Side-chain replacements in a minibinder against a protein adenylyltransferase

The target was a protein adenylyltransferase, possibly a single domain of it, with this sequence: MTERDEVLLVLKREVIGVKDRFGVKRIGLFGSVVRNEANHTSDLDILIEFDPATVSYQKYLDLEKFLQSLFTRPVEIVTTDGVSSYILPAISREVIWI

Its binding site spanned helices, strands and loops, mixing aromatic and aliphatic side chains with acidic ones. The starting design was a 90-residue helical minibinder: SKSTLRLFYEDYKRNPNNDMSRFIDFLRKQLKFLRRYQRKGDERGEEILDRIEEKIDELEELYEEGEASEEELEEIINEIFDLDDELAEN

Modelled complex:
């Protein structure tokens, strides 16, 4: 089982809880792990689309802490409507939505 | 509609326990991804990203010095958001 497949399994297990607890519409994996270019120290790059009706800074912080608790490697979060319209097309070409 | 960055900042302001250092870290993480995925050959986008970085550096320096008013810090944060809007329209 590839490292990517292991990460996807964990995220799939948690996705319903993530959506409900943190007001997340979608969660996706992108970056070097998706491209199979990662090593054991590579960051996990996660794309988050928040529900705009309930989004908050506290939910972002709590989500970051929770996702980090699932993995031994650094987790980094990008939001779809924060800085994302400039780079979203590039990320969208490789993202695996959970 | 407001971007997630502006919504986060407004929510950040409502809780006095929130830490500006952590908000600055959040901004730097966003810049990291903007640079990693920036459009190839986009000189205007690169200029805007350089300006965003300069403003984040100014924000951090002023915050760490401890003498800036909340109003002064907010002005820089709003400049960062304006540059991000400009980048999105580029």
């Amino acid at each position: 089982m590839t490292e990517r497949d292991e990460v996807l399994l964990v995220l799939k297990r948690e996705v319903i809880g993530v959506k409900d607890r943190f007001g997340v519409k979608r969660i996706g994996l992108f970056g070097s792990v998706v491209r199979n270019e990662a090593n054991h120290t590579s960051d996990l790059d996660i794309l988050i689309e928040f529900d705009p009706a309930t989004v908050s800074y506290q939910k972002y912080l709590d989500l970051e802490k929770f996702l980090q608790s699932l993995f031994t490697r650094p987790v980094e979060i990008v939001t779809t409507d924060g800085v994302s319209s400039y780079i979203l097309p590039a990320i969208s070409r490789e993202v695996i939505w959970i | 509609s407001k971007s997630t960055l502006r919504l986060f900042y407004e929510d950040y302001k409502r809780n006095p326990n929130n830490d500006m250092s952590r908000f600055i870290d959040f901004l730097r993480k966003q810049l990291k991804f903007l640079r990693r995925y920036q459009r190839k050959g986009d000189e205007r986008g690169e200029e805007i990203l350089d300006r965003i970085e300069e403003k984040i550096d100014e924000l951090e320096e002023l915050y760490e010095e401890g003498e800036a008013s909340e109003e002064e810090l907010e002005e820089i944060i709003n400049e960062i958001f304006d540059l991000d809007d400009e980048l999105a329209e580029n």

All structures and binding effects described here were computed, not measured. Each candidate was made from the best design so far, called the parent, and its replacements were carried forward only if it improved on that parent.

The first candidate combined L7K and F23V, and the binder was predicted to hold the target far less avidly. Position 7, in binder helix 1, only grazed target V55 as either residue. In helix 2, binder F23 had rested against target Y57, whereas valine made no lasting contact. Losing that aromatic packing seemed the likelier cause, although the replacements were not separated.

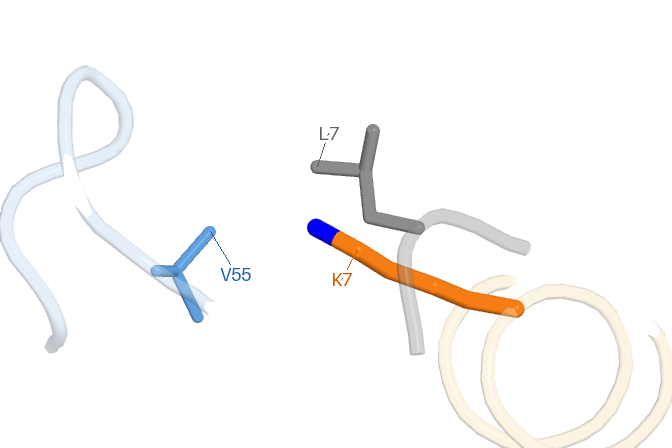
Binder L7K beside target V55, with the old side chain in gray, the new one in orange and target residues in blue. Here and below, any dashes link polar atoms that lie close in one sampled model; a bond that most other predictions lack is treated as absent in the text.

R36K, in helix 2, had essentially no effect on predicted binding. Lysine kept the salt bridge that arginine had made with target D45, suggesting that either positive side chain could serve. The parent stayed as it was.

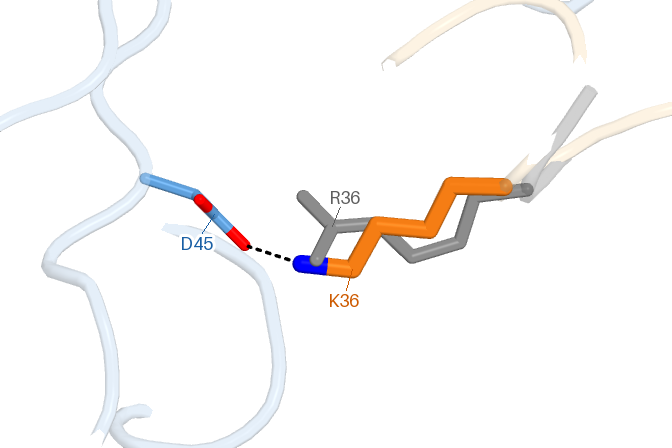
Binder R36K beside target D45.

For Q30F, also in helix 2, computed binding was much lower. Glutamine had packed against target V83, while phenylalanine merely brushed target G82 and S84, and binder L5, F8 and L34 each lost some packing. A rigid ring may have fitted poorly against this target loop and unsettled the wider interface.

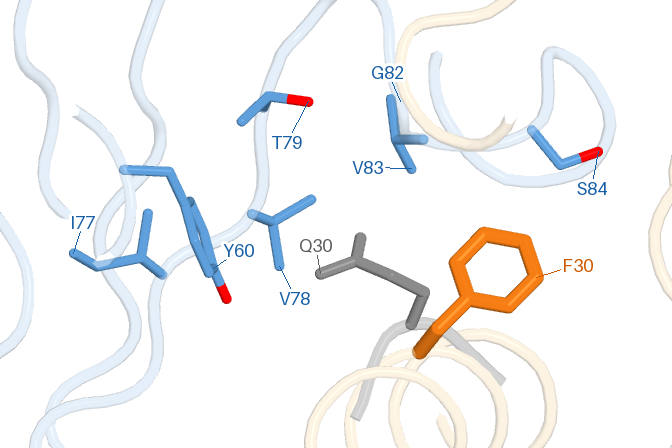
Binder Q30F among target residues including Y60, G82, V83 and S84.

With N15D and N18E, both in the loop after helix 1, the binder was expected to bind less avidly. Binder N15 had lightly touched target Q58, and binder N18 had lain against target Y57, but neither acidic successor kept a steady contact. Carboxylates are costly to withdraw from water, which could explain this, though neither replacement could be blamed alone.

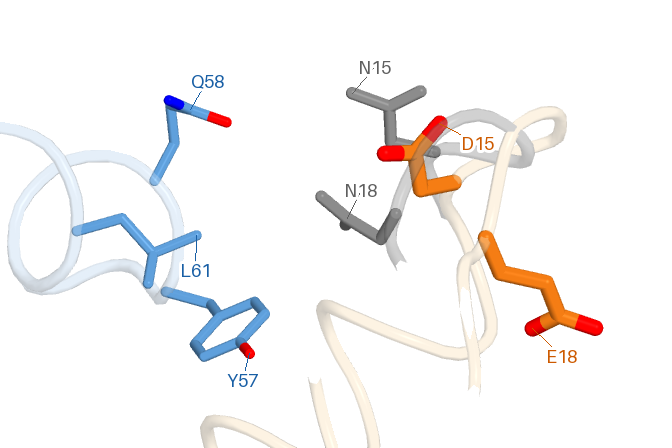
Binder N15D and N18E with target Y57, Q58 and L61.

A88S, in helix 4, left modelled binding about the same and was not kept. Alanine had scarcely reached target S85, whereas serine formed hydrogen bonds to it and to the backbone of target G82. New hydrogen bonds need not bring a gain, since they often just replace bonds to water.

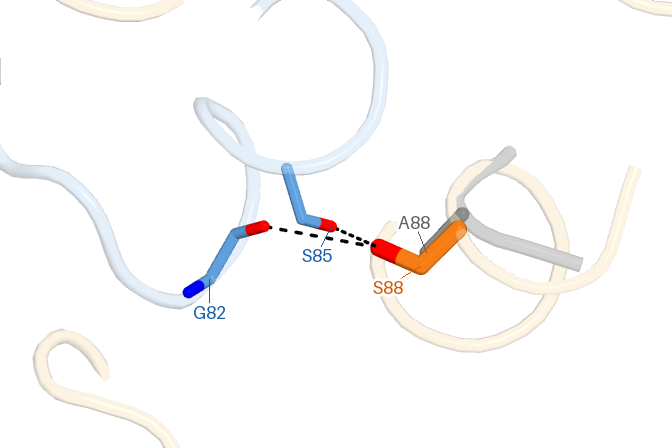
Binder A88S with target G82 and S85.

For F33H, in helix 2, predicted binding was higher. Phenylalanine had sat against target strand residues F30, D45, E76 and V78, a patch both greasy and acidic. Histidine kept the packing on target F30, E76 and V78 and made hydrogen bonds to D45 and E76. A flat ring bearing polar nitrogens plausibly satisfied both sides of that chemistry. This candidate became the parent.

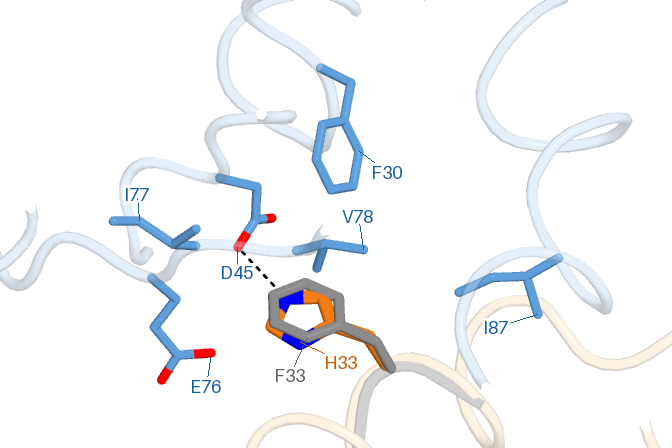
Binder F33H among target residues including F30, D45, E76 and V78.

With R22K and Q30F together, the binder was predicted to grip less tightly than its new parent. Binder R22, in helix 2, had packed against target L61 and formed a salt bridge with target E64, whereas lysine only skimmed target Y57 and L61. Binder position 30 exchanged a hydrogen bond to target S84, present in this parent, for packing on target G82. Its earlier showing made Q30F a suspect, but the lost salt bridge might also have mattered.

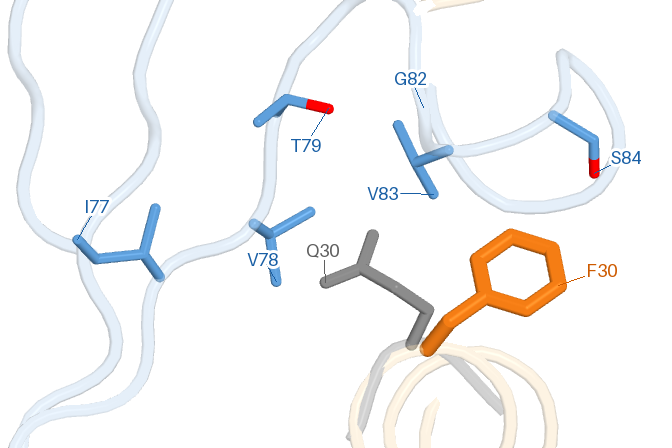
Binder Q30F near target residues including G82, V83 and S84.

Pairing Y12L with R36K weakened computed binding. In helix 1, binder Y12 had leaned on target Y57, which leucine hardly reached, while binder K36 again paired with target D45. Since R36K alone had been neutral in the earlier parent, the missing tyrosine ring was the more probable cause.

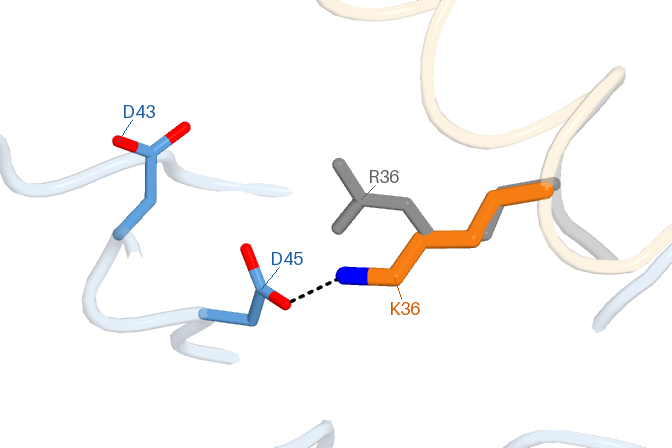
Binder R36K with target D43 and D45.

For L5A with R39P, modelled binding was higher. Alanine in helix 1 gave up leucine's contact with target V83. In the loop after helix 2, proline still packed against target Y86 but lost arginine's hydrogen bond to its backbone. Elsewhere, binder K29, Q38 and L87 gained packing on target E76, Y86 and V83, respectively. Proline restricts the backbone and may have steadied the loop, but the local contacts did not explain the gain, and neither replacement was tested alone. Both joined F33H in the new parent.

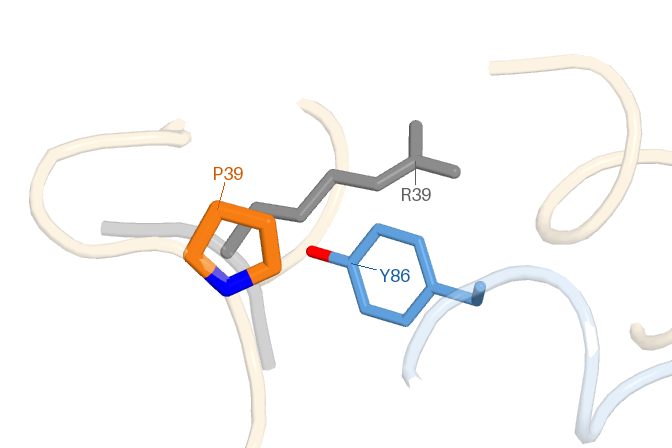
Binder R39P beside target Y86.

With H33V, the binder was expected to bind less avidly. Valine still met target F30 and V78, but lost histidine's packing on target E76 and its hydrogen bond to target D45. Serving only the hydrophobic part of this patch apparently fell short.

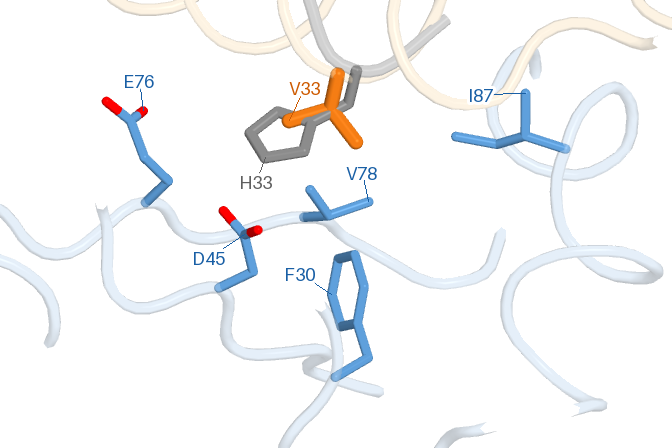
Binder H33V with target F30, D45, E76, V78 and I87.

Y12A with Y37D greatly weakened predicted binding. Binder position 12 still contacted target Y57 as alanine. Binder Y37, in helix 2, had nestled against target F30, I87, A90, I91 and E94, with hydrogen bonds to target R35 and E94, and aspartate retained only the I87 contact. A short, charged group probably suited this largely hydrophobic surface poorly, though removing the ring of binder Y12 could have contributed.

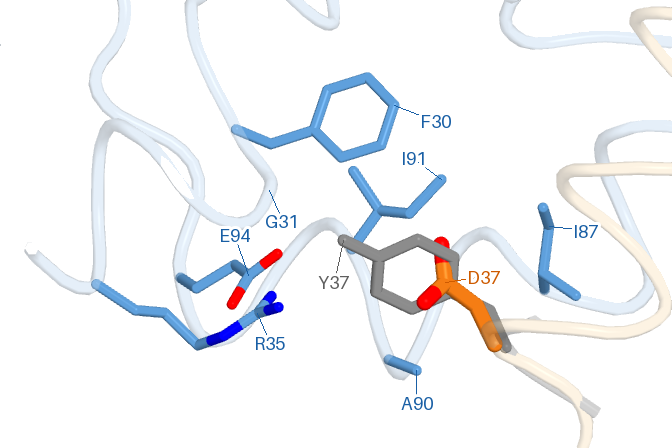
Binder Y37D among target residues including F30, R35, I87, A90, I91 and E94.

For T4I with R22K, computed binding held about steady, so neither was kept. In helix 1, isoleucine lost threonine's hydrogen bonds to target D81 but packed against target F50, V55, T79 and D81, perhaps an even trade. This time binder K22 preserved both the contact with target L61 and the salt bridge to target E64.

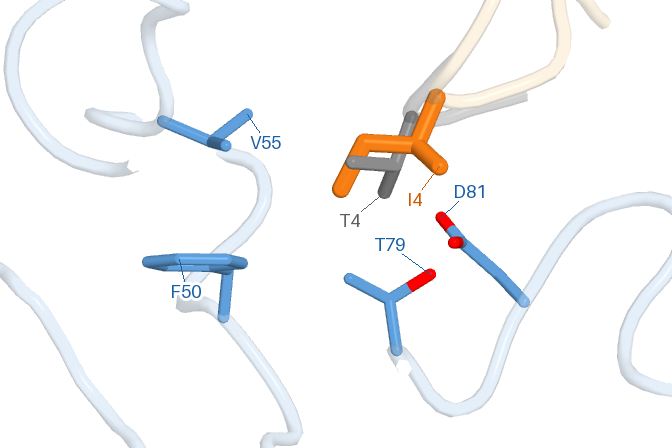
Binder T4I with target F50, V55, T79 and D81.

With R22K alone, the binder was predicted to bind much as before. Here lysine lost the salt bridge to target E64 and only brushed target Y57 and L61. That bridge therefore seemed dispensable, which pointed toward Q30F as the main liability when those two replacements were paired.

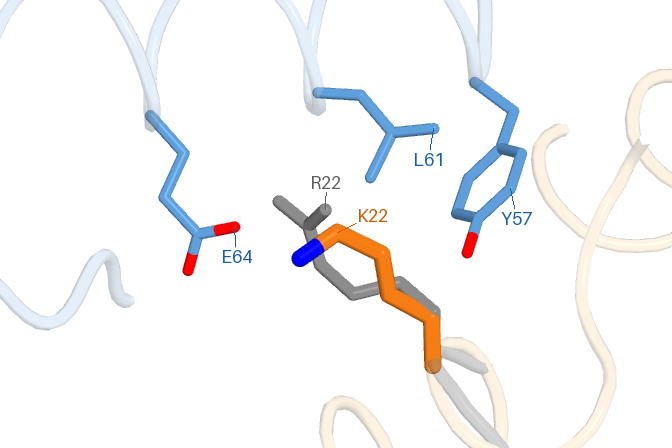
Binder R22K with target Y57, L61 and E64.

N18L with H33F sharply weakened modelled binding. Leucine lay against target Y57 as asparagine had, while phenylalanine gave up the hydrogen bond to target D45, and binder F8 lost its packing on target F50 and V55. Undoing F33H likely cost something, but the contacts at the replaced positions did not explain so large a drop.

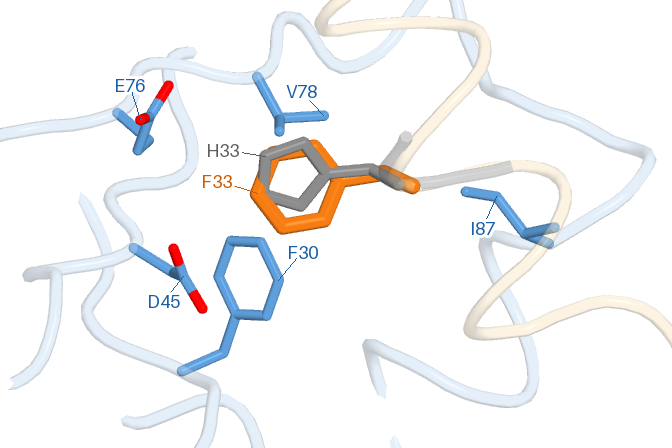
Binder H33F with target F30, D45, E76, V78 and I87.

For H33F with P39R, predicted binding was lower. Arginine restored hydrogen bonding with target Y86, yet binder Q38 lost its packing there, and phenylalanine again offered target D45 no hydrogen bond. The result fitted a preference for histidine at binder position 33, but left proline's own contribution unresolved.

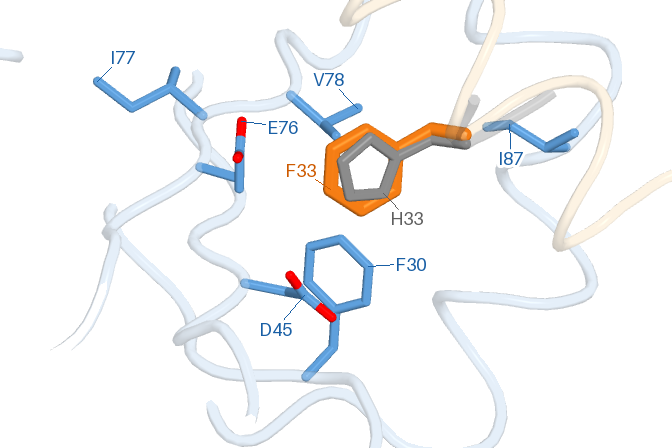
Binder H33F among target residues including F30, D45, E76 and V78.

With D84Y, in helix 4, the binder was expected to hold the target less avidly. Both side chains contacted target V83, but binder L87 lost its packing there, and binder K29 lost its packing on target E76. The bulkier ring may have shifted the binder without reaching any new partner.

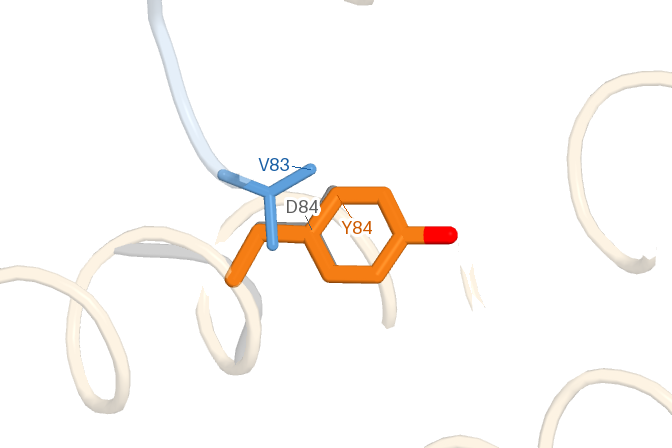
Binder D84Y beside target V83.

The best design overall carried L5A, F33H and R39P. It had a confidently modelled interface and was predicted to bind far better than the starting design. Its sequence was: SKSTARLFYEDYKRNPNNDMSRFIDFLRKQLKHLRRYQPKGDERGEEILDRIEEKIDELEELYEEGEASEEELEEIINEIFDLDDELAEN

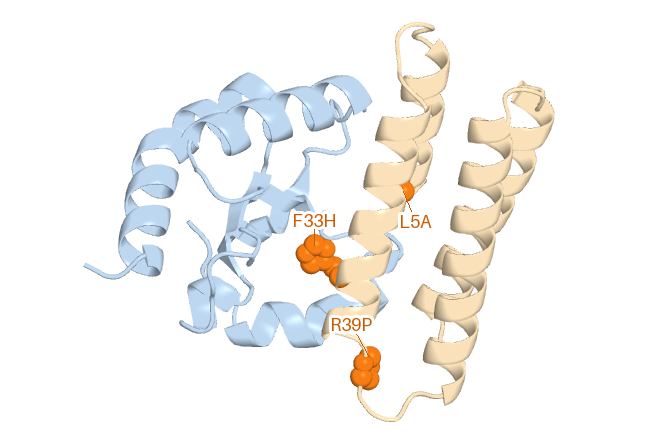
The whole final complex, with the target in pale blue, the binder in pale orange and the side chains changed by L5A, F33H and R39P as orange spheres.

Taken together, the predictions favored a helix 2 that matched the target's mixed chemistry. At binder position 33, histidine, able both to pack and to hydrogen-bond to target D45, outdid phenylalanine and valine. Binder Y37 appeared to suit the surface around target I87 and I91, with hydrophobic binder L34 close by. Binder K29, K32 and R36 supplied positive partners for the target's acids, with lysine tolerated at 36, as at 22. In the following loop, proline at 39 against target Y86 was favored in combination with alanine at 5.

Around target Y57 and Y60, the predictions favored keeping the binder's aromatic F8, Y12, F23 and F26, although F8 and F26 were never varied and the others changed only in pairs. The clearest things to avoid were phenylalanine at binder position 30 and tyrosine at 84, both near target V83. On the weaker evidence of paired replacements, the predictions also disfavored acids at binder positions 15, 18 and 37, and smaller aliphatic side chains in place of the rings at 12 and 23.